Mutating a nanobody against a Paracoccus DUF6173 family protein

The starting design was a 122-residue nanobody (VHH) set against a DUF6173 family protein from Paracoccus, possibly just one domain of it. Nothing was measured in a lab: structures and outcomes alike came from a model's predictions. Numbering runs sequentially along each chain rather than by an antibody scheme.

Target: MPAISPDKAICAEAEQAAMLYAAEEVFNHILGRVKAFQAQLPEDHELGLQLADMGAGQALHVRGMSYKNPNIIEFSGMLNGAQQVLIIQHISQLSFLLIAVPPPADQKPYRIGFGADL

Starting nanobody: QVQLQESGGGSVQAGGSLKLSCAASGRTFNIALMGWFRQAPGQDREFVATITGSGSTNYADSVKGRFTISRDNAKNTGYLQMNSLKPEDTAVYYCAAAETYSVGIPGPFDYWGQGTQVTVSS

In silico complex, binder last:
């Protein structure tokens, strides 16, 4: 077997590492968009997420996000403000809206904390 | 399916430095978050620092500016550089790892090492 050149070996290692950490990269991008979107929400609204295959008027009231490398992203929260759910998706299947939704009845709008939640 | 082993603990005089290592084995690409915790006798385990796979860090206020967490993903090893050590830093230091990294709703650490003793004399 011919030896792989040092430049090809370096490029292959970088691509392999990028593939193994792909969920983190996608998560960090989405998190930046989520932070910006939440900062611009109306005072009486909170962050919602609507998957492409959700019915009209359905939204996840987002409470948390997580990733697991290499390819998994998860969203947790309250479907239509009531039912606790976890959405689990492969990063290649992501297709969703961030939307502003009114909070559940008799609740203040929720704001996701992005800092010292550990 | 991840195992963690700490090393680098020991005794040092106040003002000194130590570097802890945490060797991970197993399915190490499953480690989204590595962290260090410490526990002094008679006290609860205390958060020290965390680092993600991409290198984003977080520190307890008590160690900011003195401790630096790092990780070498190629070697599957995390590090805690501890400078300007104080007697109050005396504790057993535990390496921890989590398969997921979460915001909004925090998750627990899935894997823990056995701990390494750090003793700082005045």
């Amino acid at each position: 077997m011919p030896a792989i050149s040092p430049d090809k070996a370096i490029c292959a290692e970088a691509e392999q590492a990028a593939m193994l950490y792909a969920a983190e990269e996608v998560f960090n991008h989405i998190l930046g968009r989520v932070k910006a979107f939440q900062a611009q929400l109306p005072e009486d609204h909170e962050l919602g997420l609507q998957l492409a295959d959700m019915g009209a008027g359905q939204a996840l009231h987002v409470r948390g996000m997580s990733y697991k490398n290499p390819n998994i992203i998860e969203f947790s929260g309250m479907l239509n403000g009531a039912q606790q759910v976890l959405i689990i998706q492969h990063i290649s299947q992501l297709s969703f809206l961030l939307i502003a939704v009114p909070p559940p009845a008799d609740q203040k709008p929720y704001r996701i904390g992005f800092g010292a939640d550990l | 399916q991840v195992q963690l082993q700490e090393s680098g603990g020991g005794s040092v005089q106040a003002g000194g430095s130590l570097k802890l290592s945490c060797a991970a084995s197993g399915r190490t690409f499953n480690i989204a978050l590595m962290g260090w915790f410490r526990q002094a006798p008679g006290q609860d385990r205390e958060f020290v620092a965390t680092i993600t796979g991409s290198g984003s860090t977080n520190y307890a206020d008590s160690v900011k500016g003195r401790f630096t967490i790092s990780r070498d993903n190629a070697k599957n090893t995390g590090y805690l550089q501890m400078n300007s050590l104080k007697p109050e830093d005396t504790a057993v230091y535990y390496c921890a790892a989590a398969e997921t990294y979460s915001v909004g709703i925090p998750g627990p650490f899935d894997y823990w090492g056995q701990g390494t003793q750090v003793t700082v004399s005045s």

CDR3 lay along a target strand, pairing backbone to backbone through Y101 with target Y67 and V103 with target M65, while G104 made a similar bond to G113 in a target loop. The side chains of Y101 and V103 reached target F27 on a neighbouring helix, and the nanobody's E99 formed a salt bridge with target K68. In CDR2, T52 and S54 hydrogen-bonded to target E24 on that helix. In CDR1, F29 rested on target L20 and A32 on target Y67, and framework N73 sat against target Y21.

Each trial mutated the best design so far, called the template here, and was compared with it.

Trial 1. S54D changed a CDR2 serine that lay against target E24 and hydrogen-bonded to it through both backbone and side chain. The mutant was predicted to bind more weakly, so the template stayed. D54 lost those bonds and only grazed target N28, although the nanobody's F29 picked up target Y21. Aspartate probably suffered from bringing a negative charge next to the target's acidic E24 and E25.

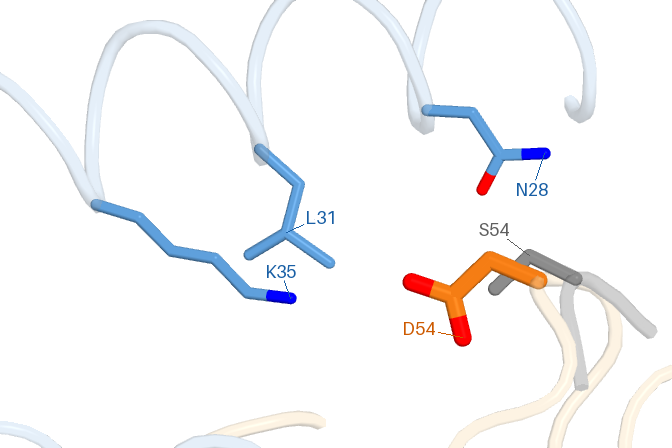
S54D near target N28, L31 and K35, with the old binder laid onto the new pose; in the close-ups the old side chain is gray, the new one orange and target residues blue. Each close-up shows one of several predicted models, with close polar atoms joined by dashes; the discussion ignores those that don't recur across predictions.

Trial 2. G53P altered a CDR2 glycine lightly touching target Y21 and E24, and E99T replaced the CDR3 glutamate paired with target K68. By the model, this design was far less likely to bind, and it was dropped. It could not be placed on the target with confidence. Proline may have distorted CDR2, and threonine cannot form a salt bridge, but the two effects could not be separated.

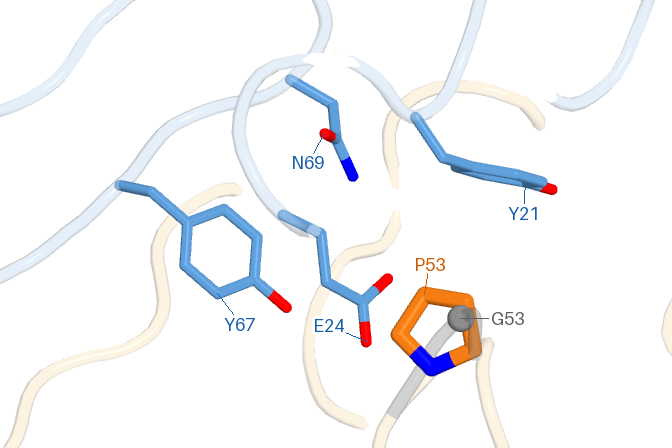
G53P with target Y21, E24, Y67 and N69.

Trial 3. N30D changed a CDR1 asparagine that skimmed target K68 and N69, while I105R changed a CDR3 isoleucine resting on target R63. Predicted binding was much weaker, and neither mutation was kept. No reliable pose emerged. An arginine facing the target's arginine could have been repelled, though D30 may also have contributed.

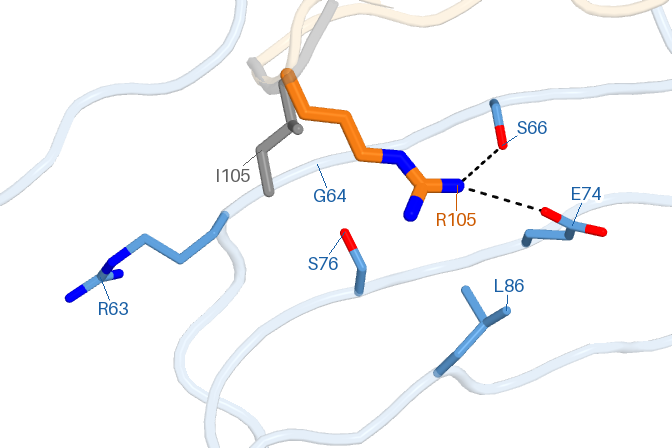
I105R with target R63, G64, S66, E74, S76 and L86.

Trial 4. G104H and I105S replaced adjacent CDR3 residues, the glycine bonded to the backbone of target G113 and the isoleucine against target R63. The model judged binding far less likely, leaving the template unchanged. With no dependable complex to inspect, crowding by histidine and loss of the isoleucine's nonpolar surface were both plausible causes.

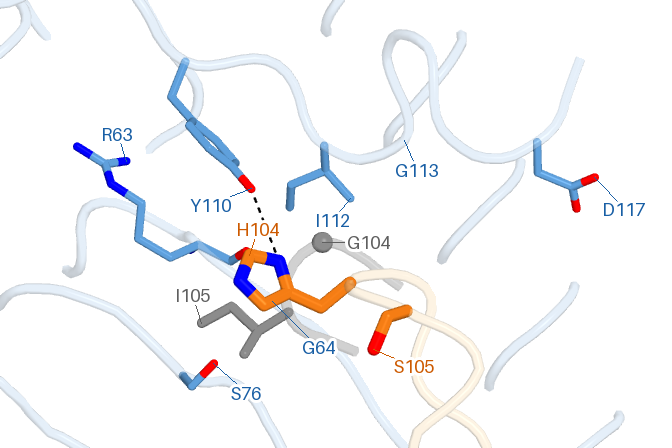
G104H and I105S with target R63, G64, S76, Y110, I112, G113 and D117.

Trial 5. G104K changed only the glycine whose backbone met target G113. This design was predicted to bind much more weakly and was discarded. Again the model settled on no arrangement, but this time position 104 alone was responsible. Glycine fits tight spaces and adopts backbone angles that strain other residues, and a need for either property would account for the results with both lysine and histidine.

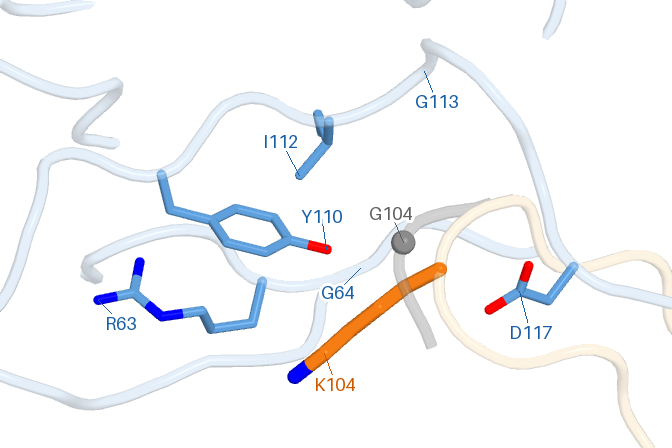
G104K with target R63, G64, Y110, I112, G113 and D117.

Trial 6. N30G removed the CDR1 side chain that brushed target K68 and N69. The result was predicted to bind more tightly and became the template. G30 made a backbone hydrogen bond to target N69, and the nanobody's framework R71 gained one to target Y21. Glycine probably let the loop approach or turn so that its main chain could reach a partner the asparagine had hardly used.

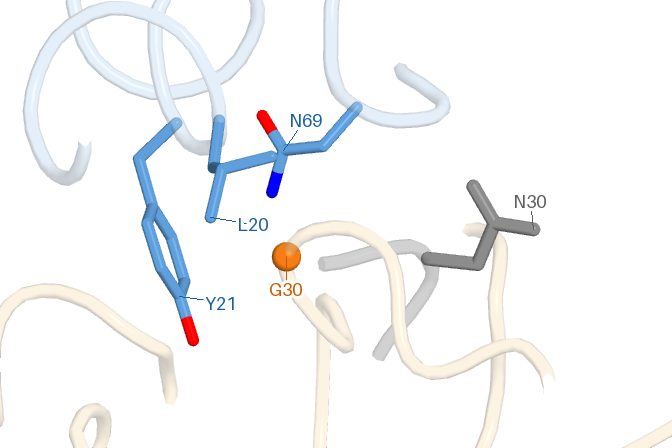
N30G with target L20, Y21 and N69, the old binder laid onto the new pose.

Trial 7. S56R lengthened a CDR2 residue that had no consistent contact with the target. Predicted binding was about the same, so the template kept its serine. R56 made only glancing contact with target N28, L31 and L118. The position seemed to lie at the rim, where a long charged side chain could fit without finding a useful partner.

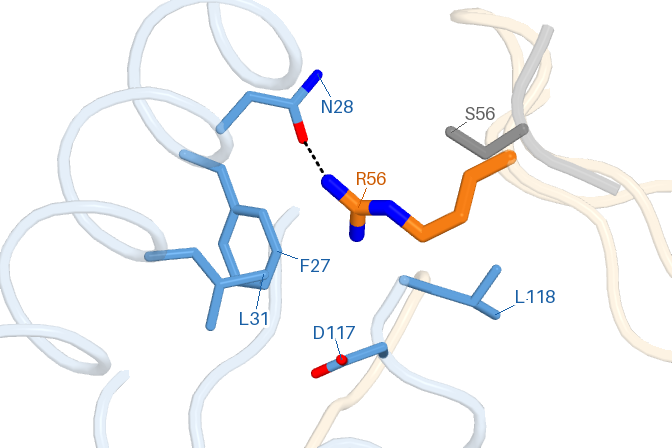
S56R with target F27, N28, L31, D117 and L118.

Trial 8. S54L replaced the CDR2 serine, which in this template hydrogen-bonded to target E24 and N28. The model made this design more likely to bind, and the mutation was carried forward. L54 settled against target Y21, E24 and E25 and kept the backbone bond to E24. The nanobody's T52 regained its bond to target E24, while R71 lost its bond to target Y21. Leucine probably covered the aromatic ring and the carbon stems of the glutamates better than serine did, without aspartate's charge. Even an acidic patch can offer nonpolar surface.

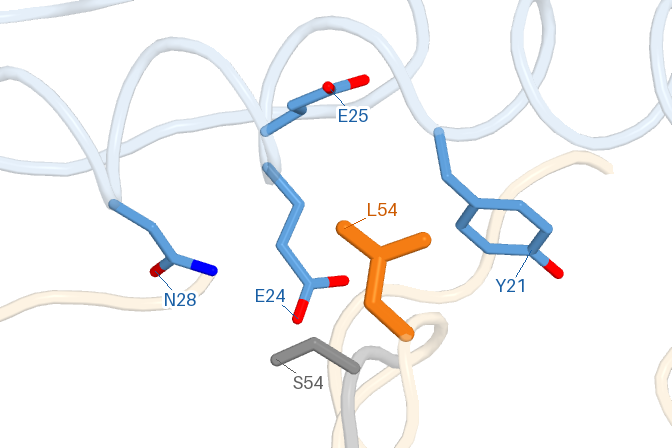
S54L with target Y21, E24, E25 and N28.

Trial 9. L54S put serine back where leucine had covered target Y21, E24 and E25, and I105T changed the isoleucine now lying on target R63 and G64. Together they gave weaker predicted binding and were not adopted. S54 recovered its bonds to target E24 and N28, and R71 its bond to target Y21, while T105 just reached target S76. Given trial 8, losing the leucine could explain the decline, so threonine's own effect remained unclear.

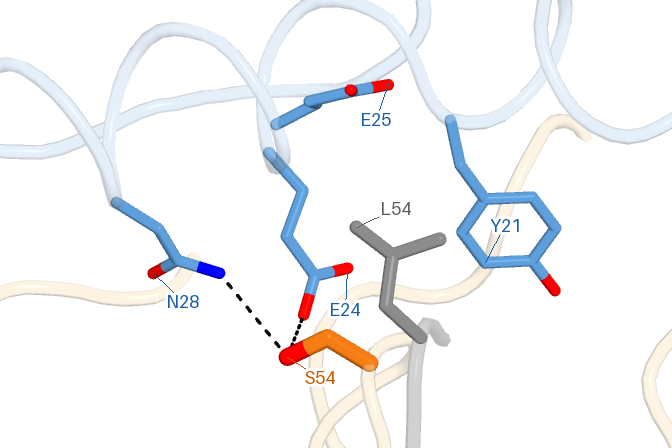
L54S with target Y21, E24, E25 and N28.

Trial 10. G30N restored asparagine where glycine's backbone bonded to target N69, and T52S trimmed the CDR2 threonine bonded to target E24. The pair was less likely to bind, by the model, and the template stood. S52 kept its hydrogen bond, but N30 lost the backbone bond and only skimmed target K68, N69 and P70. That mirrored trial 6 and pointed to position 30, though a cost from losing threonine's methyl group could not be excluded.

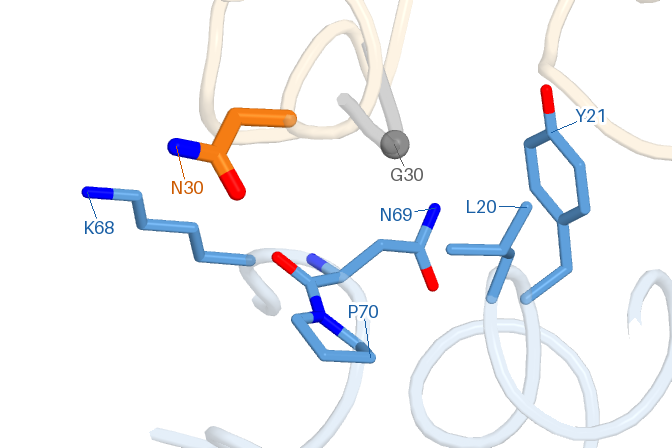
G30N with target L20, Y21, K68, N69 and P70.

Trial 11. T100W and Y101I changed the CDR3 threonine against target K68 and the tyrosine against target F27 and Y67. The prediction was for much weaker binding, and both were rejected. W100 spread over target Y67, K68, I72 and E74. I101 kept the backbone bond to target Y67 and touched Y67 and L118, but no longer reached F27. The nanobody's framework F47 also lost a contact with target L118. Losing the aromatic contact with F27 may have mattered, or tryptophan may have shifted the loop; either way, its broader reach did not rescue the pair.

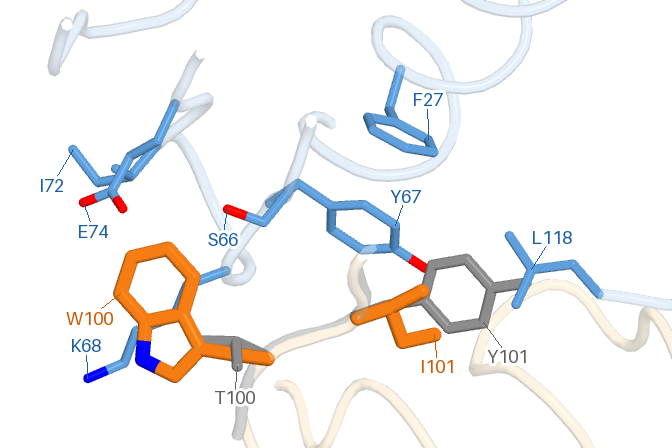
T100W and Y101I with target F27, S66, Y67, K68, I72, E74 and L118.

Trial 12. I105V shortened the isoleucine on target R63 and G64, and F109L changed a CDR3 phenylalanine with no lasting target contact. This combination was predicted to bind more tightly, and both mutations entered the template. V105 touched only target G64, and L109 likewise stayed off the target. The contacts did not explain the gain. CDR3 may have settled more comfortably, but neither mutation could be credited alone.

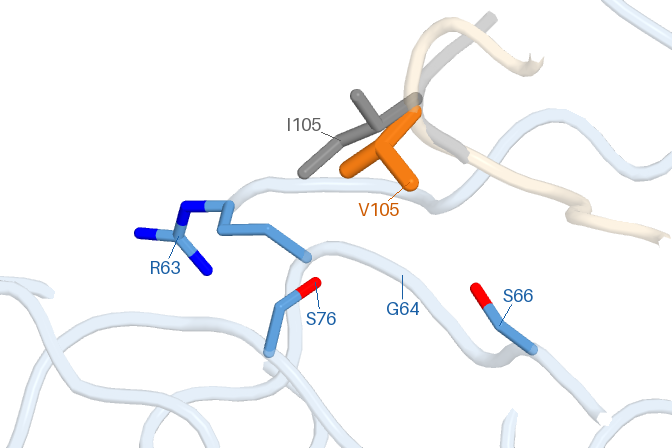
I105V with target R63, G64, S66 and S76.

Trial 13. G53F replaced the CDR2 glycine, whose backbone now bonded to target E24, and S102N replaced a CDR3 serine hydrogen-bonded to target S66. Binding became far less likely in the model's view, so the template was retained. The complex was too uncertain to read. Both residues had sat close to the target and both grew, so crowding at either site was possible.

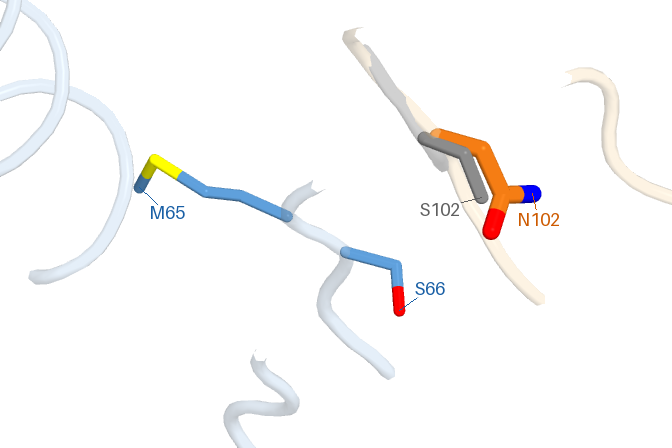
S102N with target M65 and S66.

Trial 14. V103M changed the valine that nestled against target F27 and L31 and paired with the backbone of target M65. The mutant was predicted to bind far more weakly and was set aside. M103 kept the backbone bond and target L31, but left F27 and reached G113. The nanobody's T100 also came off target K68, and V105 off target G64. Being hydrophobic was apparently not enough: the longer, flexible methionine seemed to unseat a stretch of loop that compact, branched valine had held in place.

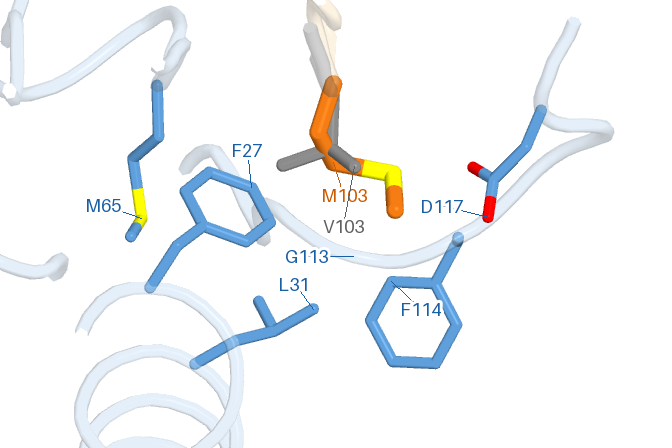
V103M with target F27, L31, M65, G113, F114 and D117.

Trial 15. E99Y replaced the glutamate in the salt bridge with target K68. The model rated binding less likely, and the glutamate stayed. Y99 merely brushed target Y67, K68 and N69. Elsewhere on the nanobody, T100 lost target K68, the positive R27 ended up close to that lysine, and L109 gained target L118. The likely cost was exchanging a charge pair for a like-charge neighbour.

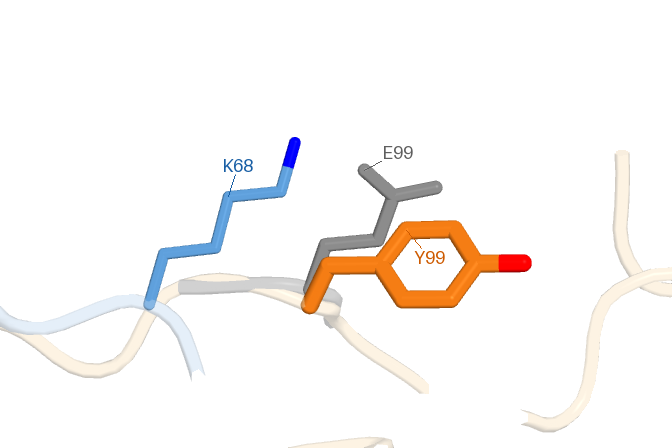
E99Y with target K68.

Trial 16. G107A added a methyl group to a CDR3 glycine in faint contact with target D117 and L118. The predicted strength of binding hardly moved, and the template did not change. A107 formed a backbone bond with target D117, while the nanobody's F29 lost target L20 and V105 lost target G64. The gain and losses may have cancelled.

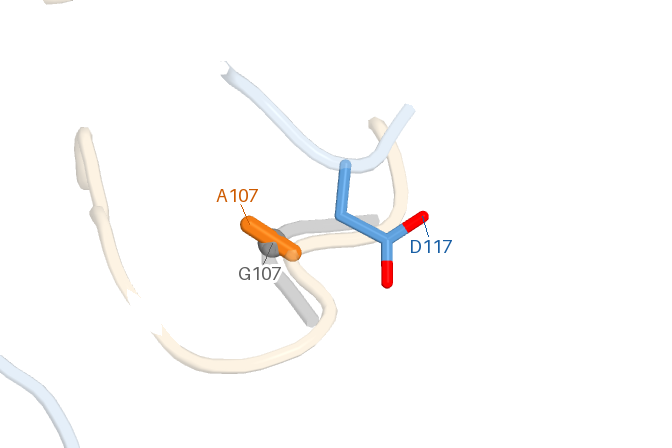
G107A with target D117.

Trial 17. L33G removed a CDR1 side chain with no regular target contact, and L54S replaced the leucine on target Y21, E24 and E25. Much weaker binding was predicted, and neither was carried forward. G33 remained off the target, and S54 kept only a side-chain bond to target E24. The nanobody's F29, G30 and F47 lost target L20, N69 and L118 respectively, although V105 gained target R63 and L109 gained target L118. Serine had already ranked below leucine at 54, but such widespread shifts suggested that L33 might also have supported the loops from within.

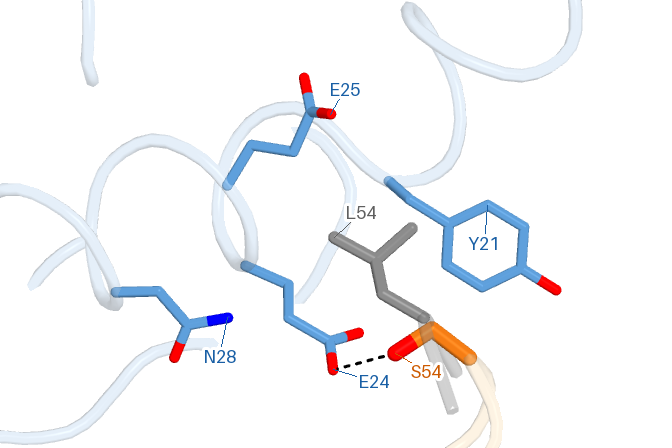
L54S with target Y21, E24, E25 and N28.

Trial 18. A32P changed the CDR1 alanine resting on target Y67. By the model, the mutant was less likely to bind, so alanine remained. P32 still touched target Y67, but the nanobody's T100 lost target K68. Proline's rigid ring may have nudged CDR1 and the adjacent CDR3, although the contacts gave only a slim clue.

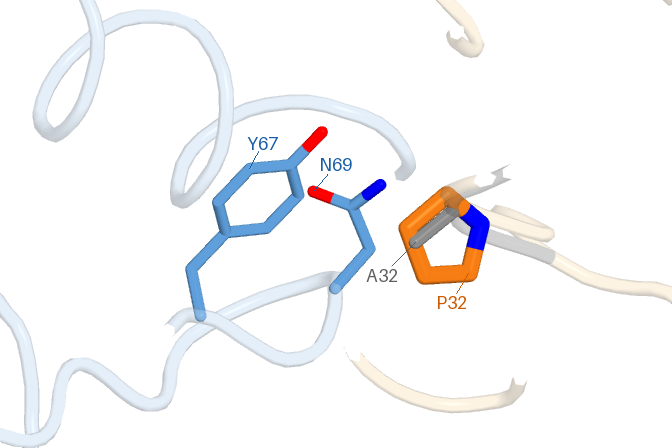
A32P with target Y67 and N69.

The best design overall was the template from trial 12, carrying N30G, S54L, I105V and F109L. It was predicted to bind far more tightly than the starting nanobody, with a confidently modelled interface.

Final nanobody: QVQLQESGGGSVQAGGSLKLSCAASGRTFGIALMGWFRQAPGQDREFVATITGLGSTNYADSVKGRFTISRDNAKNTGYLQMNSLKPEDTAVYYCAAAETYSVGVPGPLDYWGQGTQVTVSS

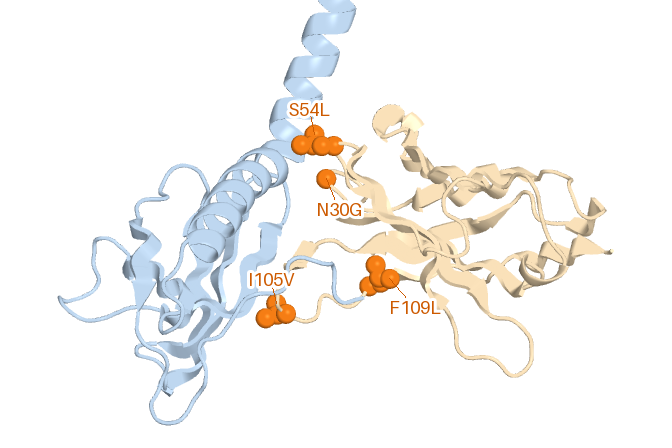
The whole final complex, with the target pale blue, the binder pale orange and side chains that differ from the start as orange spheres.

For this target, the predictions favored a CDR3 whose backbone pairs with target M65, Y67 and G113. Within it they favored compact V103 against target F27 and L31, glycine at 104, and acidic E99 opposite target K68. The best design also kept aromatic Y101 on target F27 and Y67, small polar S102 at target S66, and the V105 and L109 pair, though none of these was tested alone. On the target helix, the predictions favored leucine at nanobody position 54 over Y21, E24 and E25, with T52 and the G53 backbone bonding to E24. In CDR1 they favored glycine at 30 to reach target N69, and alanine at 32 against target Y67.

The changes to avoid, by the model, were a negative charge at 54, a large side chain at 104, methionine at 103, proline at 32 and loss of the charge at 99. Designs that replaced G53 or L33, or put a polar or charged residue at 105, also fared badly, but always alongside another mutation. The mutations at 56 and 107 were tolerated with no predicted benefit.